Q: The target is a bacterial HEPN domain-containing protein with this sequence: MFLKIKLLKYYKMFEKFIFSDGQVEKYYKSASRDFKIANQAEETEVNFRFCYDALLKLAIAVCAKNNLRIKSRQGHHIKLIDKLAEIFRNDDIKIIGQEMRSKRNWDLYGGGILISKKEAAEYLKWTADIFRQGDDYLHKHKRLL

The starting design is a 68-residue minibinder: DEFDELFSNDEDRLEAMEGAKSFVRFMERKARKNGIDENDPEFREYLDRMLSSIRKFFASQGLPFSLN

Here is the predicted structure of the unmutated complex.
């Protein structure tokens, strides 16, 4: 019985922490910089890996907007993606984001998973939609056009 | 365009370059962890391809890029 209480403590990966609007914007800009690299770099594998990193950083920015800071290093990518899906009420983020995370765990010696140009383009297009949702979520008045 | 503001000052540009360097160092660490010699020709070719792509991107933004 006491072992279950200890395990539940280890599953609590978020803590409440008050972030300023400036810090949230800093996280969002960091995510956006990675996404620009993802869209404009020439190598497909760079496109994909920066796309995944951008999605993860977007999740961090959105969590910070909700005064949530990730505490644990173990499984934190999974929890960040799941939290983003929860906040955006968008189950595709859980499905597609975890698919990207699995493919990001490339193993050089084990034959590495190569992302095709088509797959990378599809992930980029999908992630662009998530960034538009993130921009709307973080900056309710940003729609100027 | 809205992304042009992302590299508008030296601090933001430095952070972006450090992030890209961190990615390359991560790949080197992962190769060593898997027992791949950093001089292995296949690994070097892969890494050189990634570095060339990153360097070309930063050059397009008017920014030099190096691992040091």
């Amino acid at each position: 019985m006491f072992l279950k209480i200890k395990l539940l403590k280890y599953y609590k990966m978020f803590e409440k922490f008050i972030f300023s609007d400036g810090q949230v914007e800093k996280y969002y800009k960091s995510a956006s910089r990675d996404f620009k690299i993802a869209n404009q770099a020439e190598e497909t594998e760079v496109n994909f890996r920066f796309c995944y990193d951008a999605l993860l950083k977007l999740a961090i920015a959105v969590c910070a907007k909700n005064n949530l800071r990730i505490k644990s290093r173990q499984g934190h990518h999974i929890k960040l993606i799941d939290k983003l899906a929860e906040i955006f009420r968008n189950d595709d983020i859980k499905i597609i984001g975890q698919e990207m995370r699995s493919k990001r765990n490339w193993d050089l010696y084990g034959g590495g998973i190569l992302i095709s140009k088509k797959e990378a383009a599809e992930y980029l297009k999908w992630t662009a939609d998530i960034f538009r949702q993130g921009d709307d979520y973080l900056h309710k008045h940003k729609r100027l056009l | 365009d809205e992304f042009d503001e992302l590299f508008s000052n030296d601090e933001d540009r430095l952070e972006a370059m450090e992030g890209a360097k961190s990615f390359v160092r991560f790949m080197e660490r992962k190769a060593r962890k898997n027992g791949i010699d950093e001089n292995d020709p296949e690994f070097r070719e892969y890494l050189d391809r990634m570095l060339s792509s990153i360097r070309k991107f930063f050059a397009s933004q008017g920014l030099p890029f190096s691992l040091n």

What does the site look like?

A: It is mostly helical. The target offers hydrophobic I37, V46, F50, L108 and Y109, basic R33, K36, R49 and R104, and an acidic cluster of E42, E43 and E45. All structures and binding effects here are predicted by computation, not measured.

Q: Each replacement is in the binder, and each mutant is compared with the template, the best design so far. What does Y46F+R49F do in helix 2?

A: The starting design has no reliable pose, so neither old residue has an assignable partner. The mutant is predicted to bind more weakly. It gives up a hydroxyl and a positive charge, and its placement is equally uncertain.

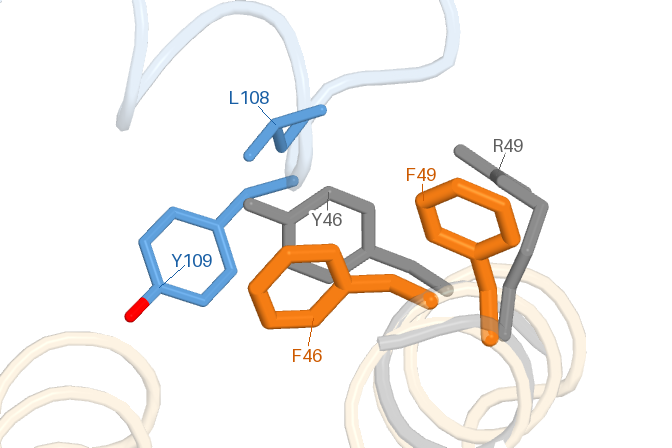
Y46F+R49F near target L108 and Y109, with old side chains gray, new ones orange and target residues blue. Each close-up shows one of several predicted models, with close polar atoms joined by dashes; some don't hold up in repeat predictions, and the text doesn't count them.

Q: What about L6Y+F26Y+I36L, at two loop positions and one in helix 1?

A: Their original contacts are unknown. The combination is computed to be unfavorable. Adding hydroxyls and shifting a side-chain branch yields no dependable pose.

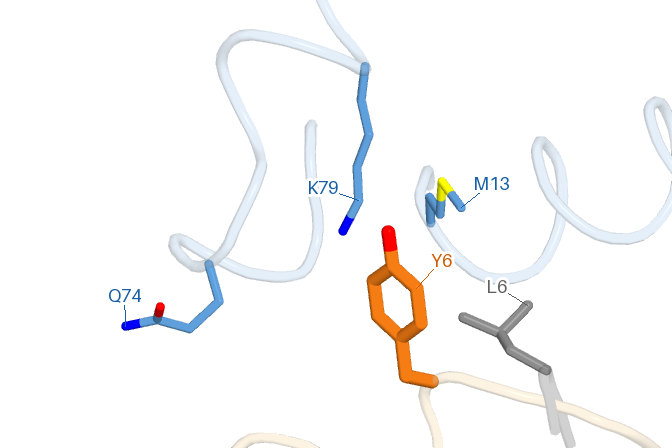
L6Y with target M13, Q74 and K79.

Q: And E15M+R49Y+K56S, across both helices?

A: These charged residues have no defined partners. Making them neutral is predicted to be damaging, and without a settled pose the cause is unclear.

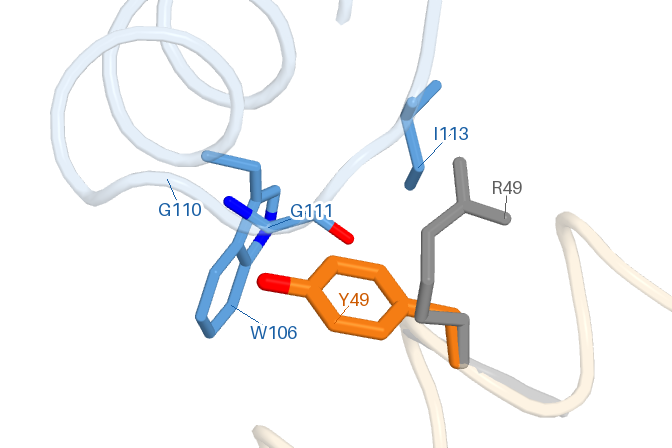
R49Y with target W106, G110, G111 and I113.

Q: How does K30S+K56R+F57Q fare?

A: All are helical positions with undetermined contacts. The mutant is expected to be a weaker binder. It loses an aromatic ring and a positive charge, and still cannot be placed reliably.

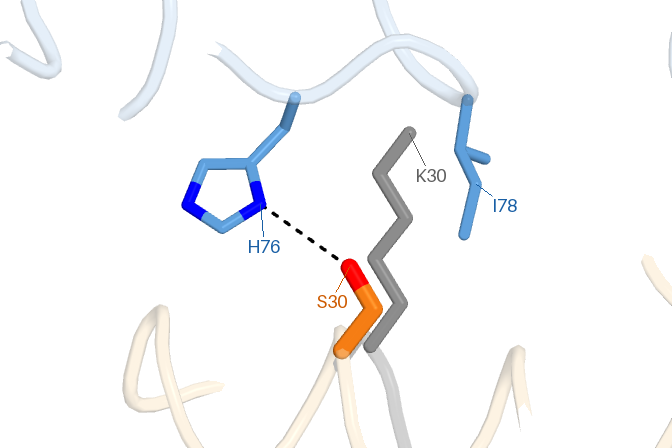
K30S with target H76 and I78.

Q: What happens with F3E+E28L+R49M?

A: Binder F3 lies in the opening loop and the others in helices, none with known partners. The set is computed to be unfavorable. No clear pose emerges, and the individual effects cannot be separated.

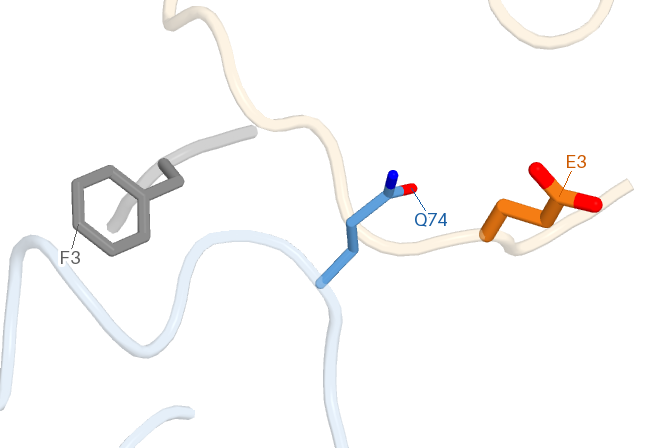
F3E with target Q74.

Q: What about E2D+F7Y, both in that loop?

A: Neither old residue has an established contact. The mutant is predicted to bind more weakly. The chemical changes are small, and its uncertain pose offers no explanation.

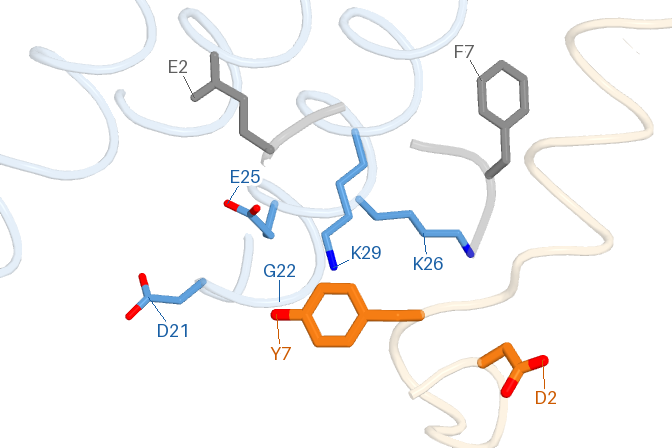
E2D+F7Y with target D21, G22, E25, K26 and K29.

Q: And E15F+F23M in helix 1?

A: What these residues touch is unresolved. The pair is predicted to be damaging. An aromatic ring is added at one position and removed at the other, leaving the pose in doubt.

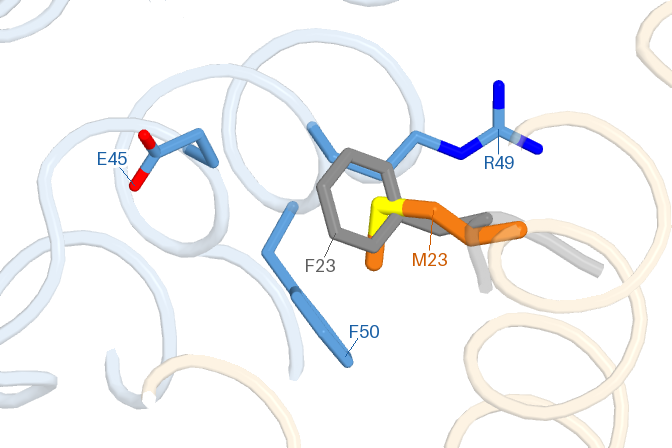
F23M with target E45, R49 and F50.

Q: What does F3E+F57L do?

A: Neither phenylalanine has a known partner. A weaker binder is expected. Losing aromatic surface might matter, but there is no trustworthy pose to support that idea.

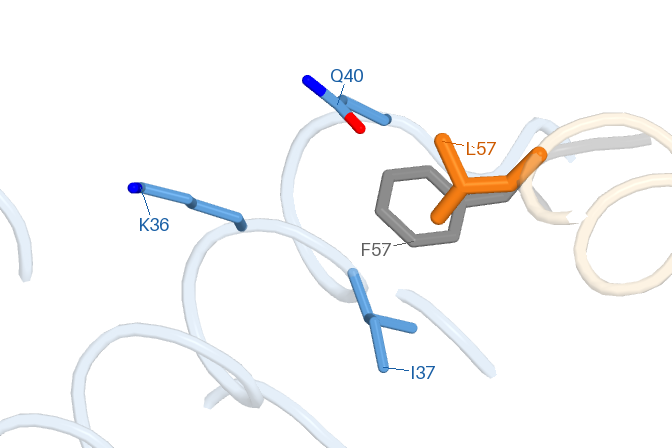
F57L with target K36, I37 and Q40.

Q: What about E42R in helix 2?

A: Binder E42 has no assignable contacts. The replacement is predicted to be advantageous, and this mutant becomes the template. The binder now adopts a credible pose, although R42 makes no lasting contact with the target. The charge reversal may ease long-range repulsion from the target's acidic cluster, but direct contacts do not explain it.

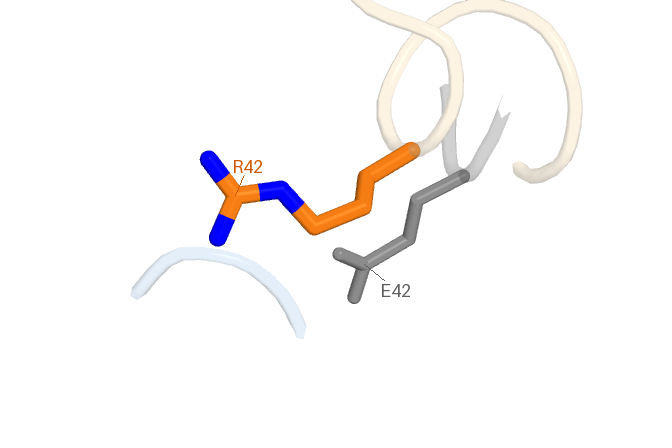
E42R, with no target residue near enough to draw.

Q: How does E28L+P64S fare?

A: Binder E28 in helix 1 and P64 in the tail make no steady target contact. The modelled interface improves, and both replacements are carried forward. The new residues also lack steady contacts, but others shift. Binder L6 leaves target K29, S32 and R33 to pack against Q40 and form a backbone hydrogen bond with K36, while binder A20 meets target F50. This suggests an indirect change in how the binder sits, which could come from either replacement.

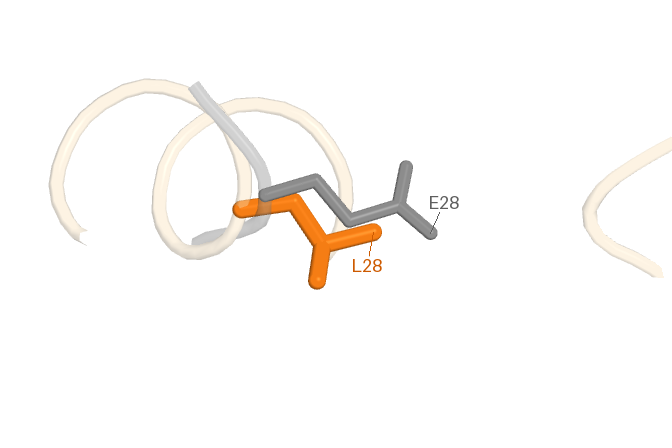
E28L, with no target residue in drawing range.

Q: And F7W+D37G, both in loops?

A: Binder F7 rests against target R33 and K36, while binder D37 has no regular partner. The pair is predicted to be severely damaging, and the pose becomes unreliable. Tryptophan may be too bulky against those long side chains, or glycine may loosen the link between the helices.

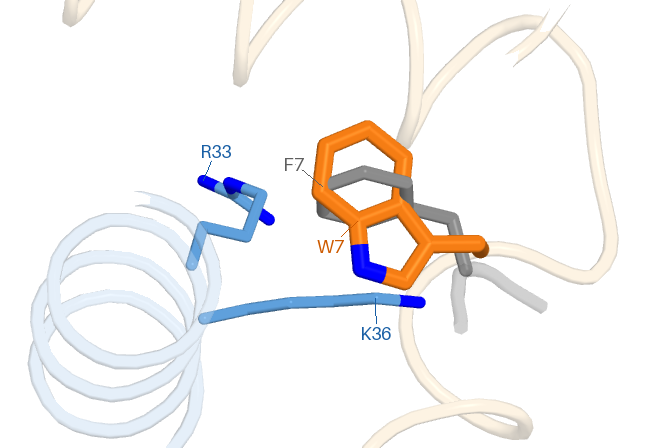
F7W with target R33 and K36.

Q: What happens with E15Q+F57Y?

A: Binder E15 packs against target R33, and binder F57 against target I37 and Q40. The modelled interface deteriorates sharply, leaving no dependable pose. Glutamine removes a negative charge beside an arginine, and tyrosine adds a hydroxyl at a partly hydrophobic contact. Either could be responsible.

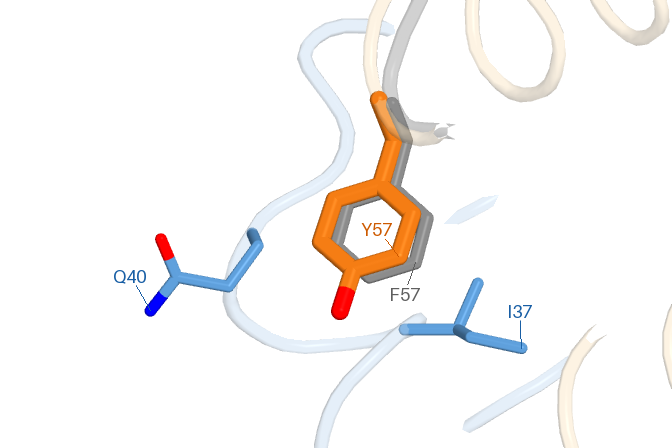
F57Y in an overlay with target I37 and Q40.

Q: What about N9D+R49M?

A: Binder N9, in the opening loop, has no steady contact. Binder R49 packs against target E43 and forms salt bridges with E43 and E45. The mutant is predicted to bind more tightly and becomes the template. D9 still has no partner, while M49 lies against both glutamates. Binder Y46 gains a hydrogen bond to target E45, and binder M50 now packs against target E45 and R49.

Closer packing along helix 2 may outweigh the lost salt bridges, since exposed ion pairs often contribute little, though N9D could also play a part. R49M and E28L both appear in an earlier unfavorable mutant, so a combination's result need not apply to each member.

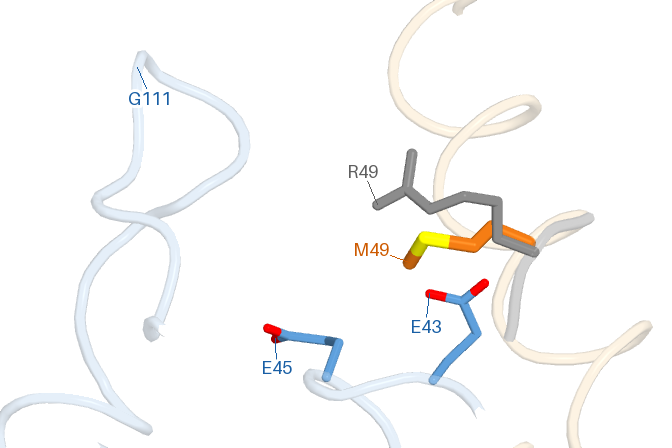
R49M with target E43, E45 and G111.

Q: And A20R+F57D?

A: Binder A20 touches target F50, and binder F57 covers target I37 and Q40. A much weaker binder is expected, with no reliable pose. Both replacements put charge against hydrophobic surface, and arginine may not fit where alanine sits. Their shares of the loss are unknown.

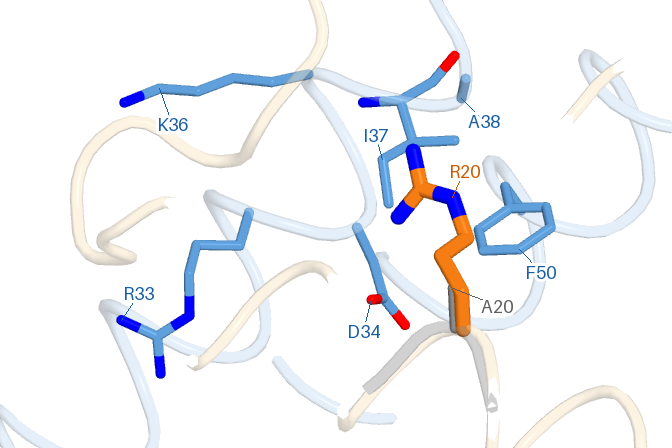
A20R in an overlay with target R33, D34, K36, I37, A38 and F50.

Q: What does K30H+E38L+S66T do?

A: Binder K30 in helix 1 sits near the likewise positive target R104. Binder E38 and S66 are loop residues without steady contacts. The set is computed to be favorable and joins the template. H30 only grazes target R104, N105 and L108, while L38 and T66 have no steady partners. A mostly neutral histidine plausibly relieves repulsion, although no mutant tests it alone.

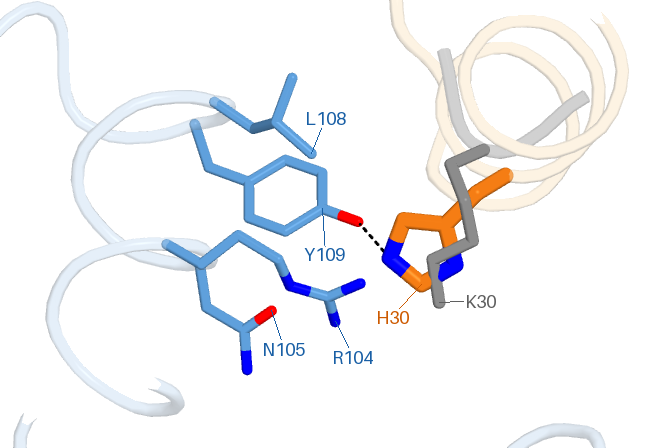
K30H with target R104, N105, L108 and Y109.

Q: How does E15R+R42K fare?

A: Binder E15 lies against target R33, and binder R42 has no lasting contact. The mutant is predicted to bind far more weakly and has no dependable pose. Placing an arginine beside target R33 probably creates repulsion, though the switch to lysine could also contribute.

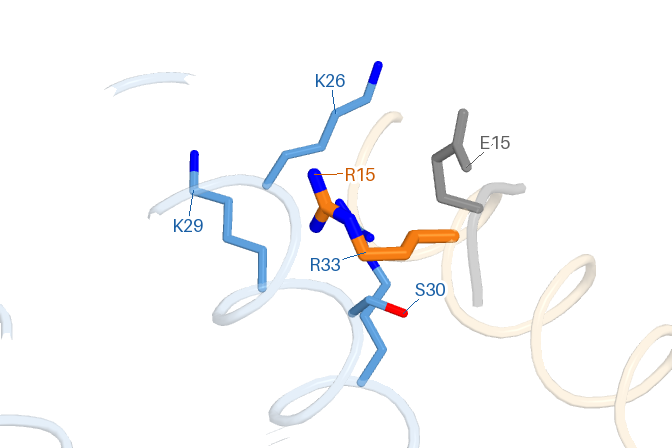
E15R in an overlay with target K26, K29, S30 and R33.

Q: Which design is best overall?

A: It carries N9D+E28L+K30H+E38L+E42R+R49M+P64S+S66T. It has a confidently modelled interface and is expected to be a far stronger binder than the starting design.

Its sequence is: DEFDELFSDDEDRLEAMEGAKSFVRFMLRHARKNGIDLNDPRFREYLDMMLSSIRKFFASQGLSFTLN

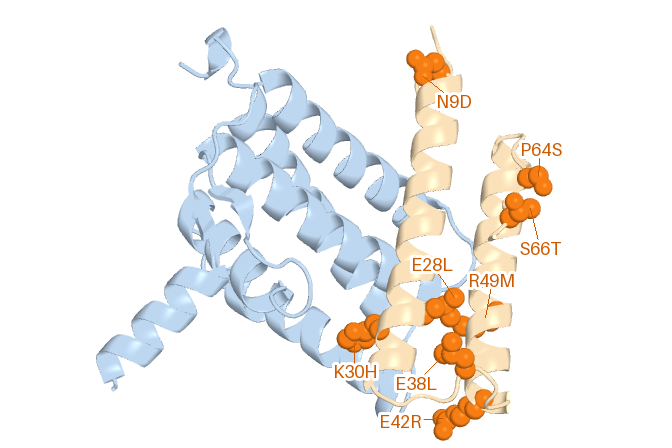
The whole final complex, with the target pale blue, the binder pale orange and side chains that differ from the start as orange spheres.

Q: What does this target want from a binder?

A: The predictions favor a hydrophobic core over target I37, V46 and F50, supplied by binder A20, F23, M50, I54, F57 and F58. Binder L6 and F7 pack around target K36, and binder I36 covers target L108 and Y109.

Polar contacts surround this core. Target R33 has acidic neighbors in binder D12, which forms a salt bridge, and E15. At the acidic cluster, binder K56 pairs with target E42, binder S53 hydrogen-bonds to the backbone of target E43, and binder Y46 hydrogen-bonds to target E45 and R49. Methionine packing at binder position 49 can stand in for salt bridges. Arginine is favored over glutamate at binder position 42, even without direct contact.

The predictions argue against positive charge facing target R33 or R104, extra bulk at binder positions 7 and 20, and replacing binder E15 or F57. Every mutant that alters E15 or F57 is computed to be unfavorable, but all these cautions rest on combined replacements and remain inferences.